# Mutating a minibinder against ribonuclease VapC

The target is ribonuclease VapC from Methylobacterium.

Target sequence: MSRIYCDTNILLPAFVKEAESLRIEAWLHDPAVQPVLSDLVVLEFSATLSRLVRERRAKVDEAREVVRVFTIWRQARGRPLTITRQMFALARIIVEDATLGVRGPDALHLALLQVTGLPFATFDARLARAAAGLGLTTMEPPPL

Starting binder sequence: DDEEFKKQFKQMMETLKKLEEAFEEFVEENEDDKDNDDFGEFVEDFKEYFEEMGEDLEEFEEAFEEAEKKQ

Co-folded model of the target and the binder:
């Protein structure tokens, strides 16, 4: 099994139908893949669904069901990662590097990657570029 | 099920509180930098982020409760 840090945008297609859904569903059901989710990602997932409901891009009952399915899945397949004070200190250092162009919350993802050494899966091209700039390992889920 | 969602929501709010507490501890450890403009911006970015996240989560719960009780 390979532990891979997953942010909200790489996970969302597995729970909300869109173009990448089949690819991400297949990847996350691969028993060789062990998704790692931080406290930040768990919260961001539900906050994102709330914003979709506010923007009328999802109905509230659909979003509630997505949160329920996501929670069951992450408890069965996901590995949790707690955010620590050290990660905030590292995030501060990352934000101060103007060449990376990231702000606090995004920098927190990068800080936890520095602490854990995990490879990082994301659809956020700017965050992936910043991770590569720090010498962190990024990866793309395989094609179907 | 309504009860399972309420339990999950409570767990999410507890997680947010713990995250905010870890952040506040970090800020306390760096109190000597409180007048540094870059540090101030960093702290404000997280305060704003956590506030928006909390509002989004509470709004989500309110929207669900309103839909269930009015239908």
């Amino acid at each position: 099994m390979s532990r891979i840090y997953c942010d909200t945008n790489i996970l969302l297609p597995a729970f909300v139908k869109e173009a990448e859904s089949l690819r991400i569903e297949a990847w996350l059901h691969d028993p060789a893949v062990q998704p790692v989710l931080s406290d930040l990602v768990v919260l961001e997932f539900s906050a994102t669904l709330s914003r979709l409901v506010r923007e009328r891009r999802a109905k509230v009952d659909e979003a509630r069901e997505v949160v329920r399915v996501f929670t069951i899945w992450r408890q069965a397949r996901g590995r949790p990662l707690t955010i620590t004070r050290q990660m905030f200190a590292l995030a501060r250092i990352i934000v101060e590097d103007a060449t990376l162009g990231v702000r606090g919350p995004d920098a927190l993802h990068l800080a936890l990657l520095q602490v854990t050494g995990l490879p990082f899966a994301t659809f956020d091209a700017r965050l992936a570029r910043a991770a590569a700039g720090l010498g962190l390992t990024t990866m793309e889920p395989p094609p179907l | 099920d309504d009860e399972e969602f309420k339990k999950q929501f409570k767990q999410m709010m507890e997680t947010l509180k713990k995250l905010e507490e870890a952040f506040e501890e970090f800020v306390e450890e760096n109190e000597d930098d409180k007048d540094n403009d870059d540090f101030g911006e960093f702290v404000e970015d997280f305060k704003e982020y956590f506030e928006e996240m909390g509002e989004d989560l509470e709004e989500f719960e309110e929207a669900f409760e309103e839909a269930e009780k009015k239908q």

All structures and binding effects described here are predicted by computer, not measured.

## 1. Should I prioritize Gln8→Asn with Glu25→Phe?

There is no particular reason to, as predicted binding is about the same. On the binder's first helix, the shorter Asn8 largely loses touch with the target's Thr71. Phe25 still lies against the target's Arg85 but cannot form glutamate's salt bridge. The starting design stays.

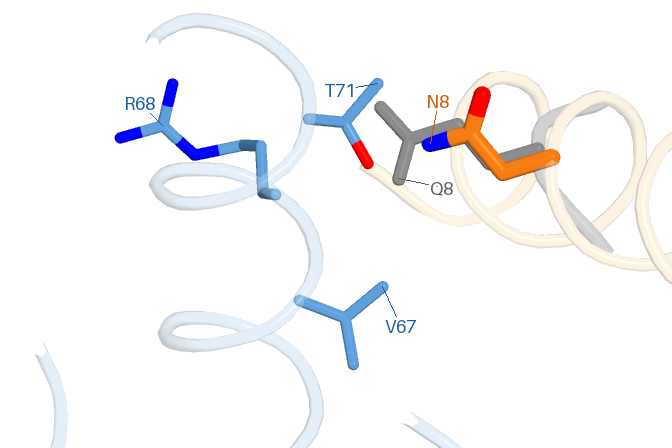
Gln8→Asn near Val67, Arg68 and Thr71, with the old side chain in gray, the new one in orange and target residues in blue. Only one of the repeated predictions is pictured each time, with dashes for its possible hydrogen bonds; the text counts only contacts that most of the models share.

## 2. Do Met12→Glu and Phe60→Leu improve binding, or are they a liability?

They improve predicted binding. Met12, in the first helix, only rested against the target's Ser46, whereas Glu12 hydrogen-bonds to it and touches Leu43. In the second helix, Leu60 keeps the target's Leu49 and Ser50 but gives up Ala63 and Val67, and the binder's Phe64 now reaches that valine.

The hydrogen bond or the repacking could explain the gain, but neither mutation is tested alone. Both carry forward into the best design so far.

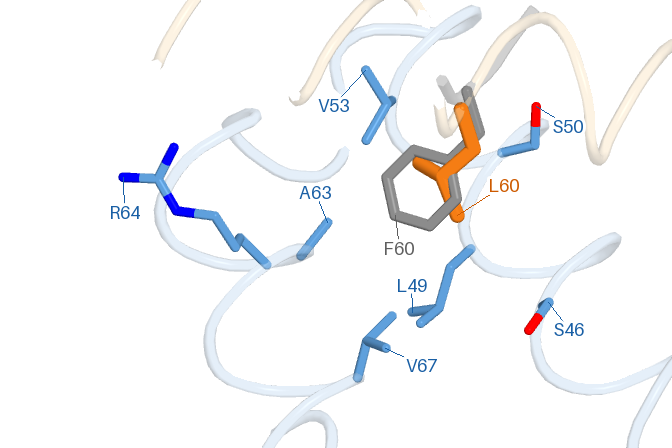
Phe60→Leu among the target's Ser46, Leu49, Ser50, Ala63 and Val67.

## 3. Do Glu25→Lys, Phe46→Leu and Ala67→Ser hurt binding?

No, modelled binding is essentially unchanged. Lys25 replaces a salt bridge with a positive charge beside the target's Arg85, normally an unfavorable move. On the second helix, Leu46 preserves phenylalanine's contacts with the target's Phe88, Gly104, Pro105 and Leu108, and Ser67 gains a hydrogen bond to its Asp61. Gains and losses may cancel, and nothing is kept.

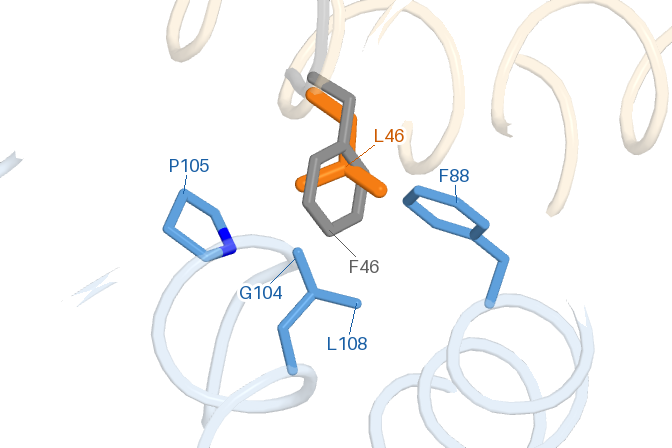
Phe46→Leu beside the target's Phe88, Gly104, Pro105 and Leu108.

## 4. Are Thr15→Lys and Gln71→Tyr worth prioritizing?

Not especially, since predicted binding matches the best design so far. Lys15 retains threonine's contacts with the target's Asp39 and Leu43, adds Val42 and forms a salt bridge with Asp39. At the binder's tail, Gln71 grazed the target's Asp61 and Arg64, while Tyr71 finds no lasting partner. The contacts don't explain why the new bridge brings no gain, and both mutations are dropped.

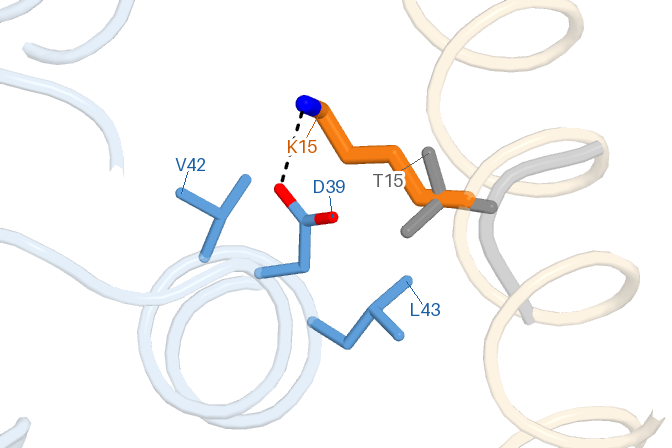
Thr15→Lys with the target's Asp39, Val42 and Leu43.

## 5. Are Gln8→Ile, Leu19→Ile and Ala67→Trp an improvement or a liability?

They are a predicted improvement. Ile8 trades a hydrogen bond to the target's Arg74 for nonpolar contact with Val67, while holding on to Thr71. Ile19, further along the first helix, adds the target's Asp39 and Phe88 to leucine's contact with Ile83. Near the end of the second helix, Trp67 lies against the target's Val60, Asp61 and Arg64, which alanine hardly reached.

Fuller hydrophobic packing is a plausible cause, though the credit belongs to the set. All three join the best design so far.

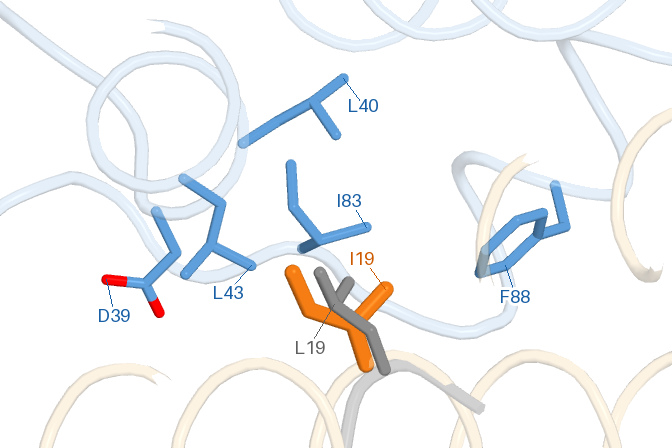
Leu19→Ile among the target's Asp39, Leu40, Leu43, Ile83 and Phe88.

## 6. Does combining Glu4→Asp, Ala22→Gln and Glu25→Asp hurt binding?

No, computed binding stays about level. Aspartate is a carbon shorter than glutamate, and these first-helix positions lose their salt bridges to the target's Arg68 and Arg85. Gln22 keeps alanine's contact with the target's Thr84 and adds a hydrogen bond to the Arg85 backbone, which may compensate. The mutant is set aside.

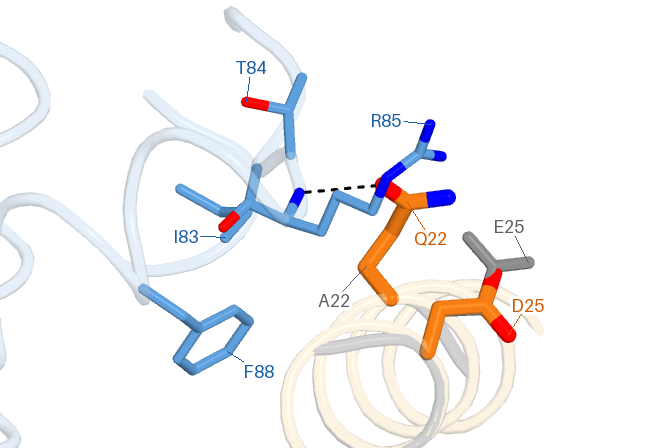
Ala22→Gln and Glu25→Asp near the target's Ile83, Thr84, Arg85 and Phe88.

## 7. Should Glu29→Gln with Glu59→Arg be a priority?

Nothing argues for it, because predicted binding hardly moves. Gln29 turns a salt bridge with the target's Arg85 into a hydrogen bond. On the second helix, Arg59 breaks the bridge to the target's Arg54 and puts like charges together. Neither bridge appears essential, perhaps because water screens charges at the surface. Both glutamates stay.

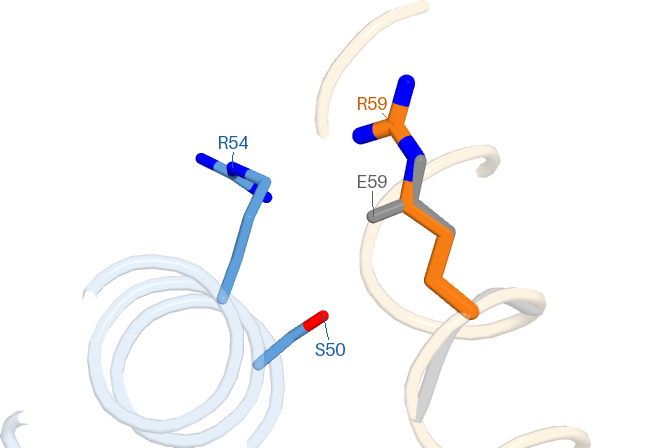
Glu59→Arg beside the target's Ser50 and Arg54.

## 8. Do Glu25→Met, Asp33→Asn and Asp45→Asn help, or are they a liability?

Neither, as the mutant is predicted to be neutral. Met25 leans on the target's Arg85 without pairing with its charge. Asn33, in the loop between the binder's helices, swaps a salt bridge to the target's Arg92 for a hydrogen bond. Asn45 bonds to the backbone of the target's Gly104, where Asp45 only skimmed Arg103. Uncharged substitutes seem adequate here, but none is adopted.

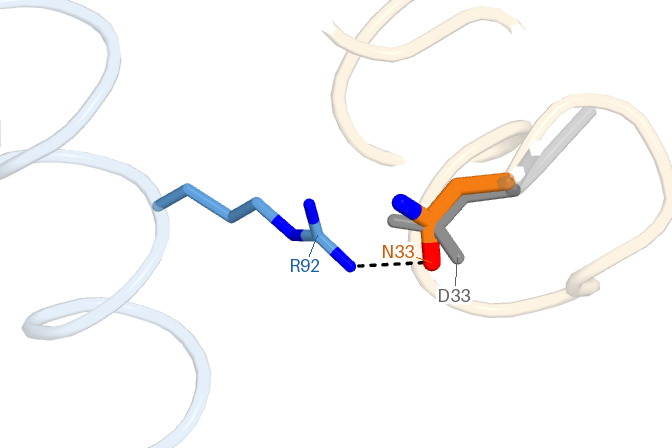
Asp33→Asn next to the target's Arg92.

## 9. Do Phe23→Leu and Glu29→Gln weaken binding?

No, expected binding is much the same. The smaller Leu23 still meets the target's Phe88, suggesting that this first-helix contact doesn't need an aromatic ring. Gln29 again hydrogen-bonds to the target's Arg85 in place of a salt bridge. The best design so far stands.

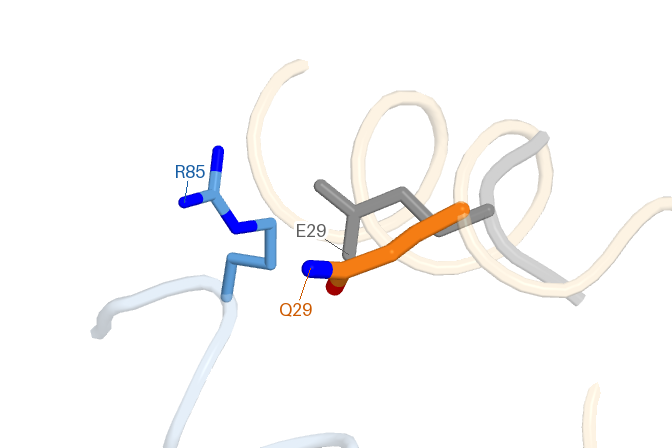
Glu29→Gln next to the target's Arg85.

## 10. Would I put Asp45→Glu with Phe64→Leu first in line?

I have no reason to, with predicted binding about unchanged. The longer Glu45 reaches a target loop, forming a salt bridge with Arg103 and a hydrogen bond to the Gly104 backbone, and also touches Pro105. Further along the second helix, Leu64 keeps the target's Arg64 but loses Val60, Ala63 and Val67. One change may offset the other, and neither is kept.

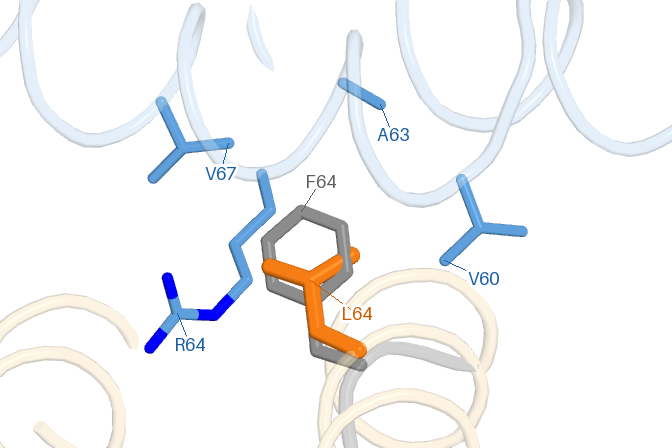
Phe64→Leu facing the target's Val60, Ala63, Arg64 and Val67.

## 11. Do Asp1→Gly, Phe5→Asn and Asp45→Ile improve binding or cost it?

They do neither in the prediction. Gly1, like the aspartate before it, only brushes the target's Arg64. Polar Asn5 gives up most of phenylalanine's packing against the target's Arg64, Val67 and Arg68. Ile45 sits loosely near the target's Gly104 and Pro105 rather than Arg103. The start of the first helix seems forgiving, and the mutations are left behind.

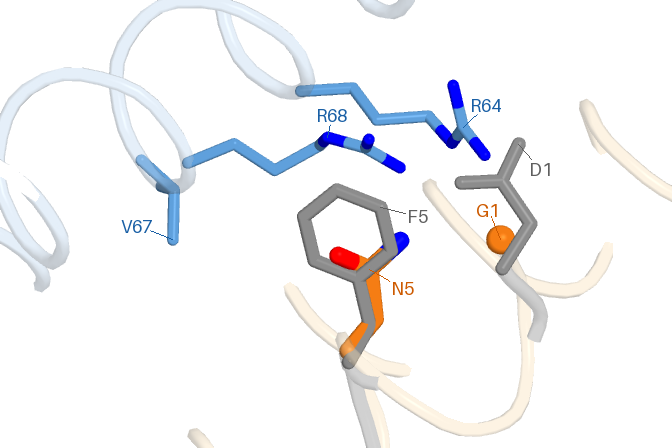
Phe5→Asn and Asp1→Gly near the target's Arg64, Val67 and Arg68.

## 12. Is binding hurt by Asp1→Gly, Phe5→Ile and Glu68→Leu?

No, it is predicted to hold steady. Gly1 remains peripheral, and Ile5 keeps only Arg64 of phenylalanine's target partners. Leu68, late in the second helix, touches the same arginine but loses glutamate's salt bridge. The binder's Phe64 and Trp67 may already cover this patch well enough. Nothing carries forward.

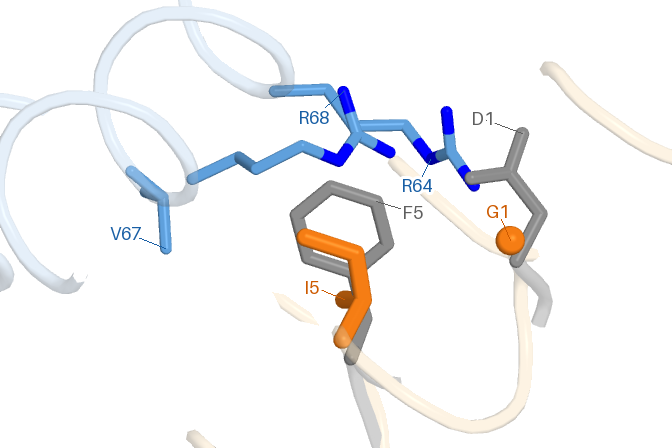
Phe5→Ile and Asp1→Gly near the target's Arg64, Val67 and Arg68.

## 13. Do Phe26→Trp and Glu68→Phe deserve priority?

Not particularly, since modelled binding is similar. Trp26 keeps the first helix against the target's Phe88, Ala89 and Arg92 and extends to Arg85, although the binder's Asn30 loses its hydrogen bond to Arg92. Phe68 gives up the salt bridge and most of the contact with the target's Arg64. The larger ring at 26 appears to fit, but neither mutation is retained.

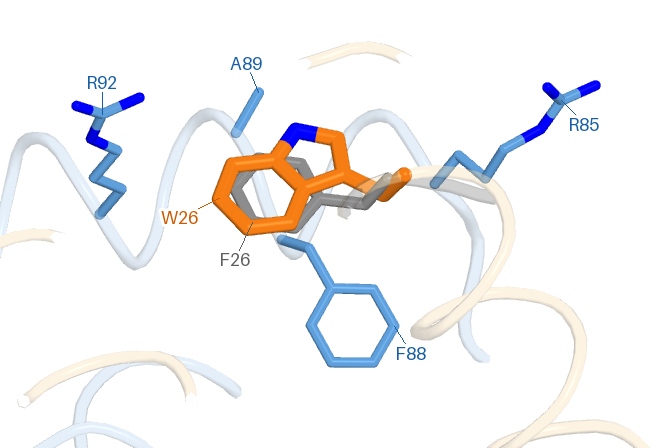
Phe26→Trp against the target's Arg85, Phe88, Ala89 and Arg92.

## 14. Are Leu16→Val and Phe46→Glu a benefit or a liability?

Neither, because predicted binding is about the same. Val16 still reaches the target's Leu43 from the first helix. Glu46 brings a charge to a largely nonpolar patch, keeping the target's Phe88 and Gly104 but losing Pro105 and Leu108. The binder's Phe50 picks up the target's Leu40 and Leu108, which may cushion the loss. The best design so far is unchanged.

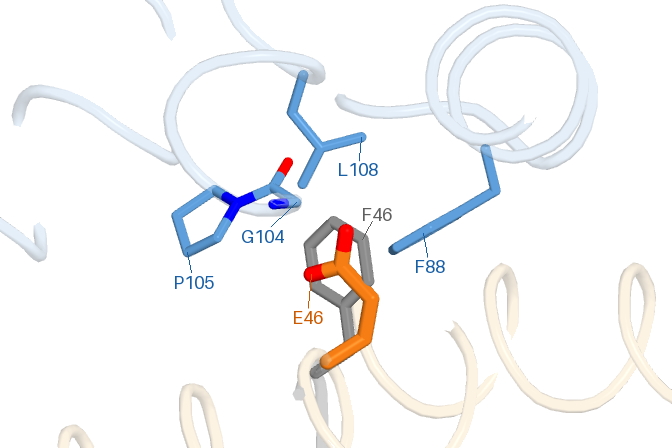
Phe46→Glu beside the target's Phe88, Gly104, Pro105 and Leu108.

## 15. Do Glu41→Tyr, Met53→Trp and Leu57→Trp hurt binding?

Yes, they hurt predicted binding. All sit on the second helix, where position 41 has no stable target contact before or after. Trp53 adds the target's Leu40, Ala47 and Pro105 to methionine's Leu43 and Glu44, and Trp57 adds Leu43 to leucine's Ser46. However, the binder's Tyr49 loses its hydrogen bond to the target's Glu44 and its contact with Leu40, and the binder's Glu25 loses its bridge to Arg85.

Two bulky rings a turn apart may crowd the middle of the interface, though no single mutation can be blamed. The mutant is discarded.

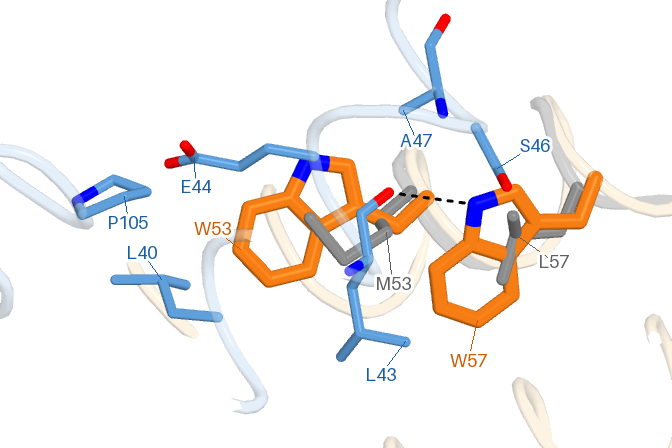
Met53→Trp and Leu57→Trp over the target's Leu40, Leu43, Glu44, Ser46, Ala47 and Pro105.

## 16. Should I prioritize Phe5→Ala, Glu29→His and Asp56→Gln?

There is no clear reason to, as computed binding is essentially unchanged. Ala5 lets go of the target, and His29 touches the target's Arg85 without a salt bridge. On the second helix, Gln56 loses aspartate's bridges to the target's Arg51 and Arg54, but keeps the Ala47 contact and a backbone hydrogen bond with Ser50. The contacts don't explain why these losses cost so little. None of the mutations is kept.

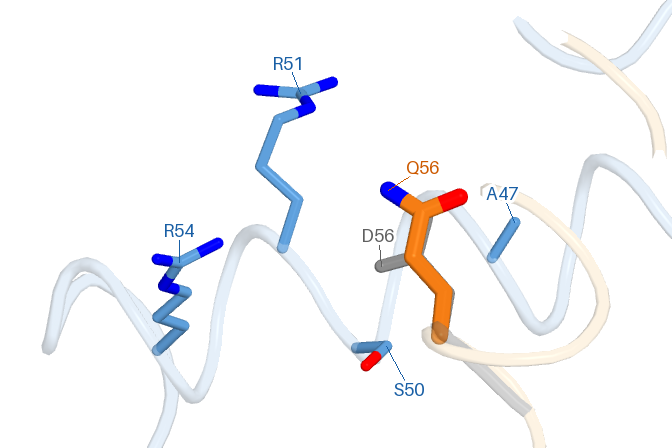
Asp56→Gln among the target's Ala47, Ser50, Arg51 and Arg54.

## What this target wants from a binder

The best design overall is mutant 5, which carries Gln8→Ile, Met12→Glu, Leu19→Ile, Phe60→Leu and Ala67→Trp. It has a confidently modelled interface and is predicted to bind better than the starting design.

Final sequence: DDEEFKKIFKQEMETLKKIEEAFEEFVEENEDDKDNDDFGEFVEDFKEYFEEMGEDLEELEEAFEEWEKKQ

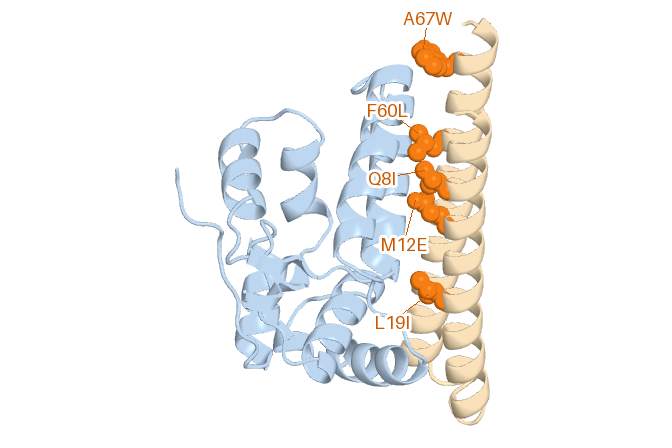
The final complex, with the target in pale blue, the binder in pale orange and side chains that differ from the start as orange spheres.

The predictions favor well-fitted nonpolar side chains along both binder helices. Ile19, Phe23, Phe26, Phe46 and Phe50 gather around the target's Phe88, while Leu16 and Met53 cover its Leu43. Toward the other end, the binder's Ile8 meets the target's Val67 and Thr71, Leu60 meets Leu49 and Ser50, and Phe64 and Trp67 meet Val60 and Arg64. Within this packing, the favored design has hydrogen bonds from the binder's Glu12 to the target's Ser46 and from Tyr49 to Glu44. The gains come in groups, so Glu12 with Leu60, and Ile8 with Ile19 and Trp67, are best kept together.

Acidic residues at binder positions 4, 25, 29, 33, 56, 59 and 68 complement the target's arginines, yet each can be replaced with little predicted change in the combinations tried. Positions 5 and 46 are also tolerant. What the predictions disfavor is the mutant with tryptophans at both 53 and 57 alongside Tyr41, so medium-sized hydrophobic side chains look safer at 53 and 57, even though larger ones touch more of the target.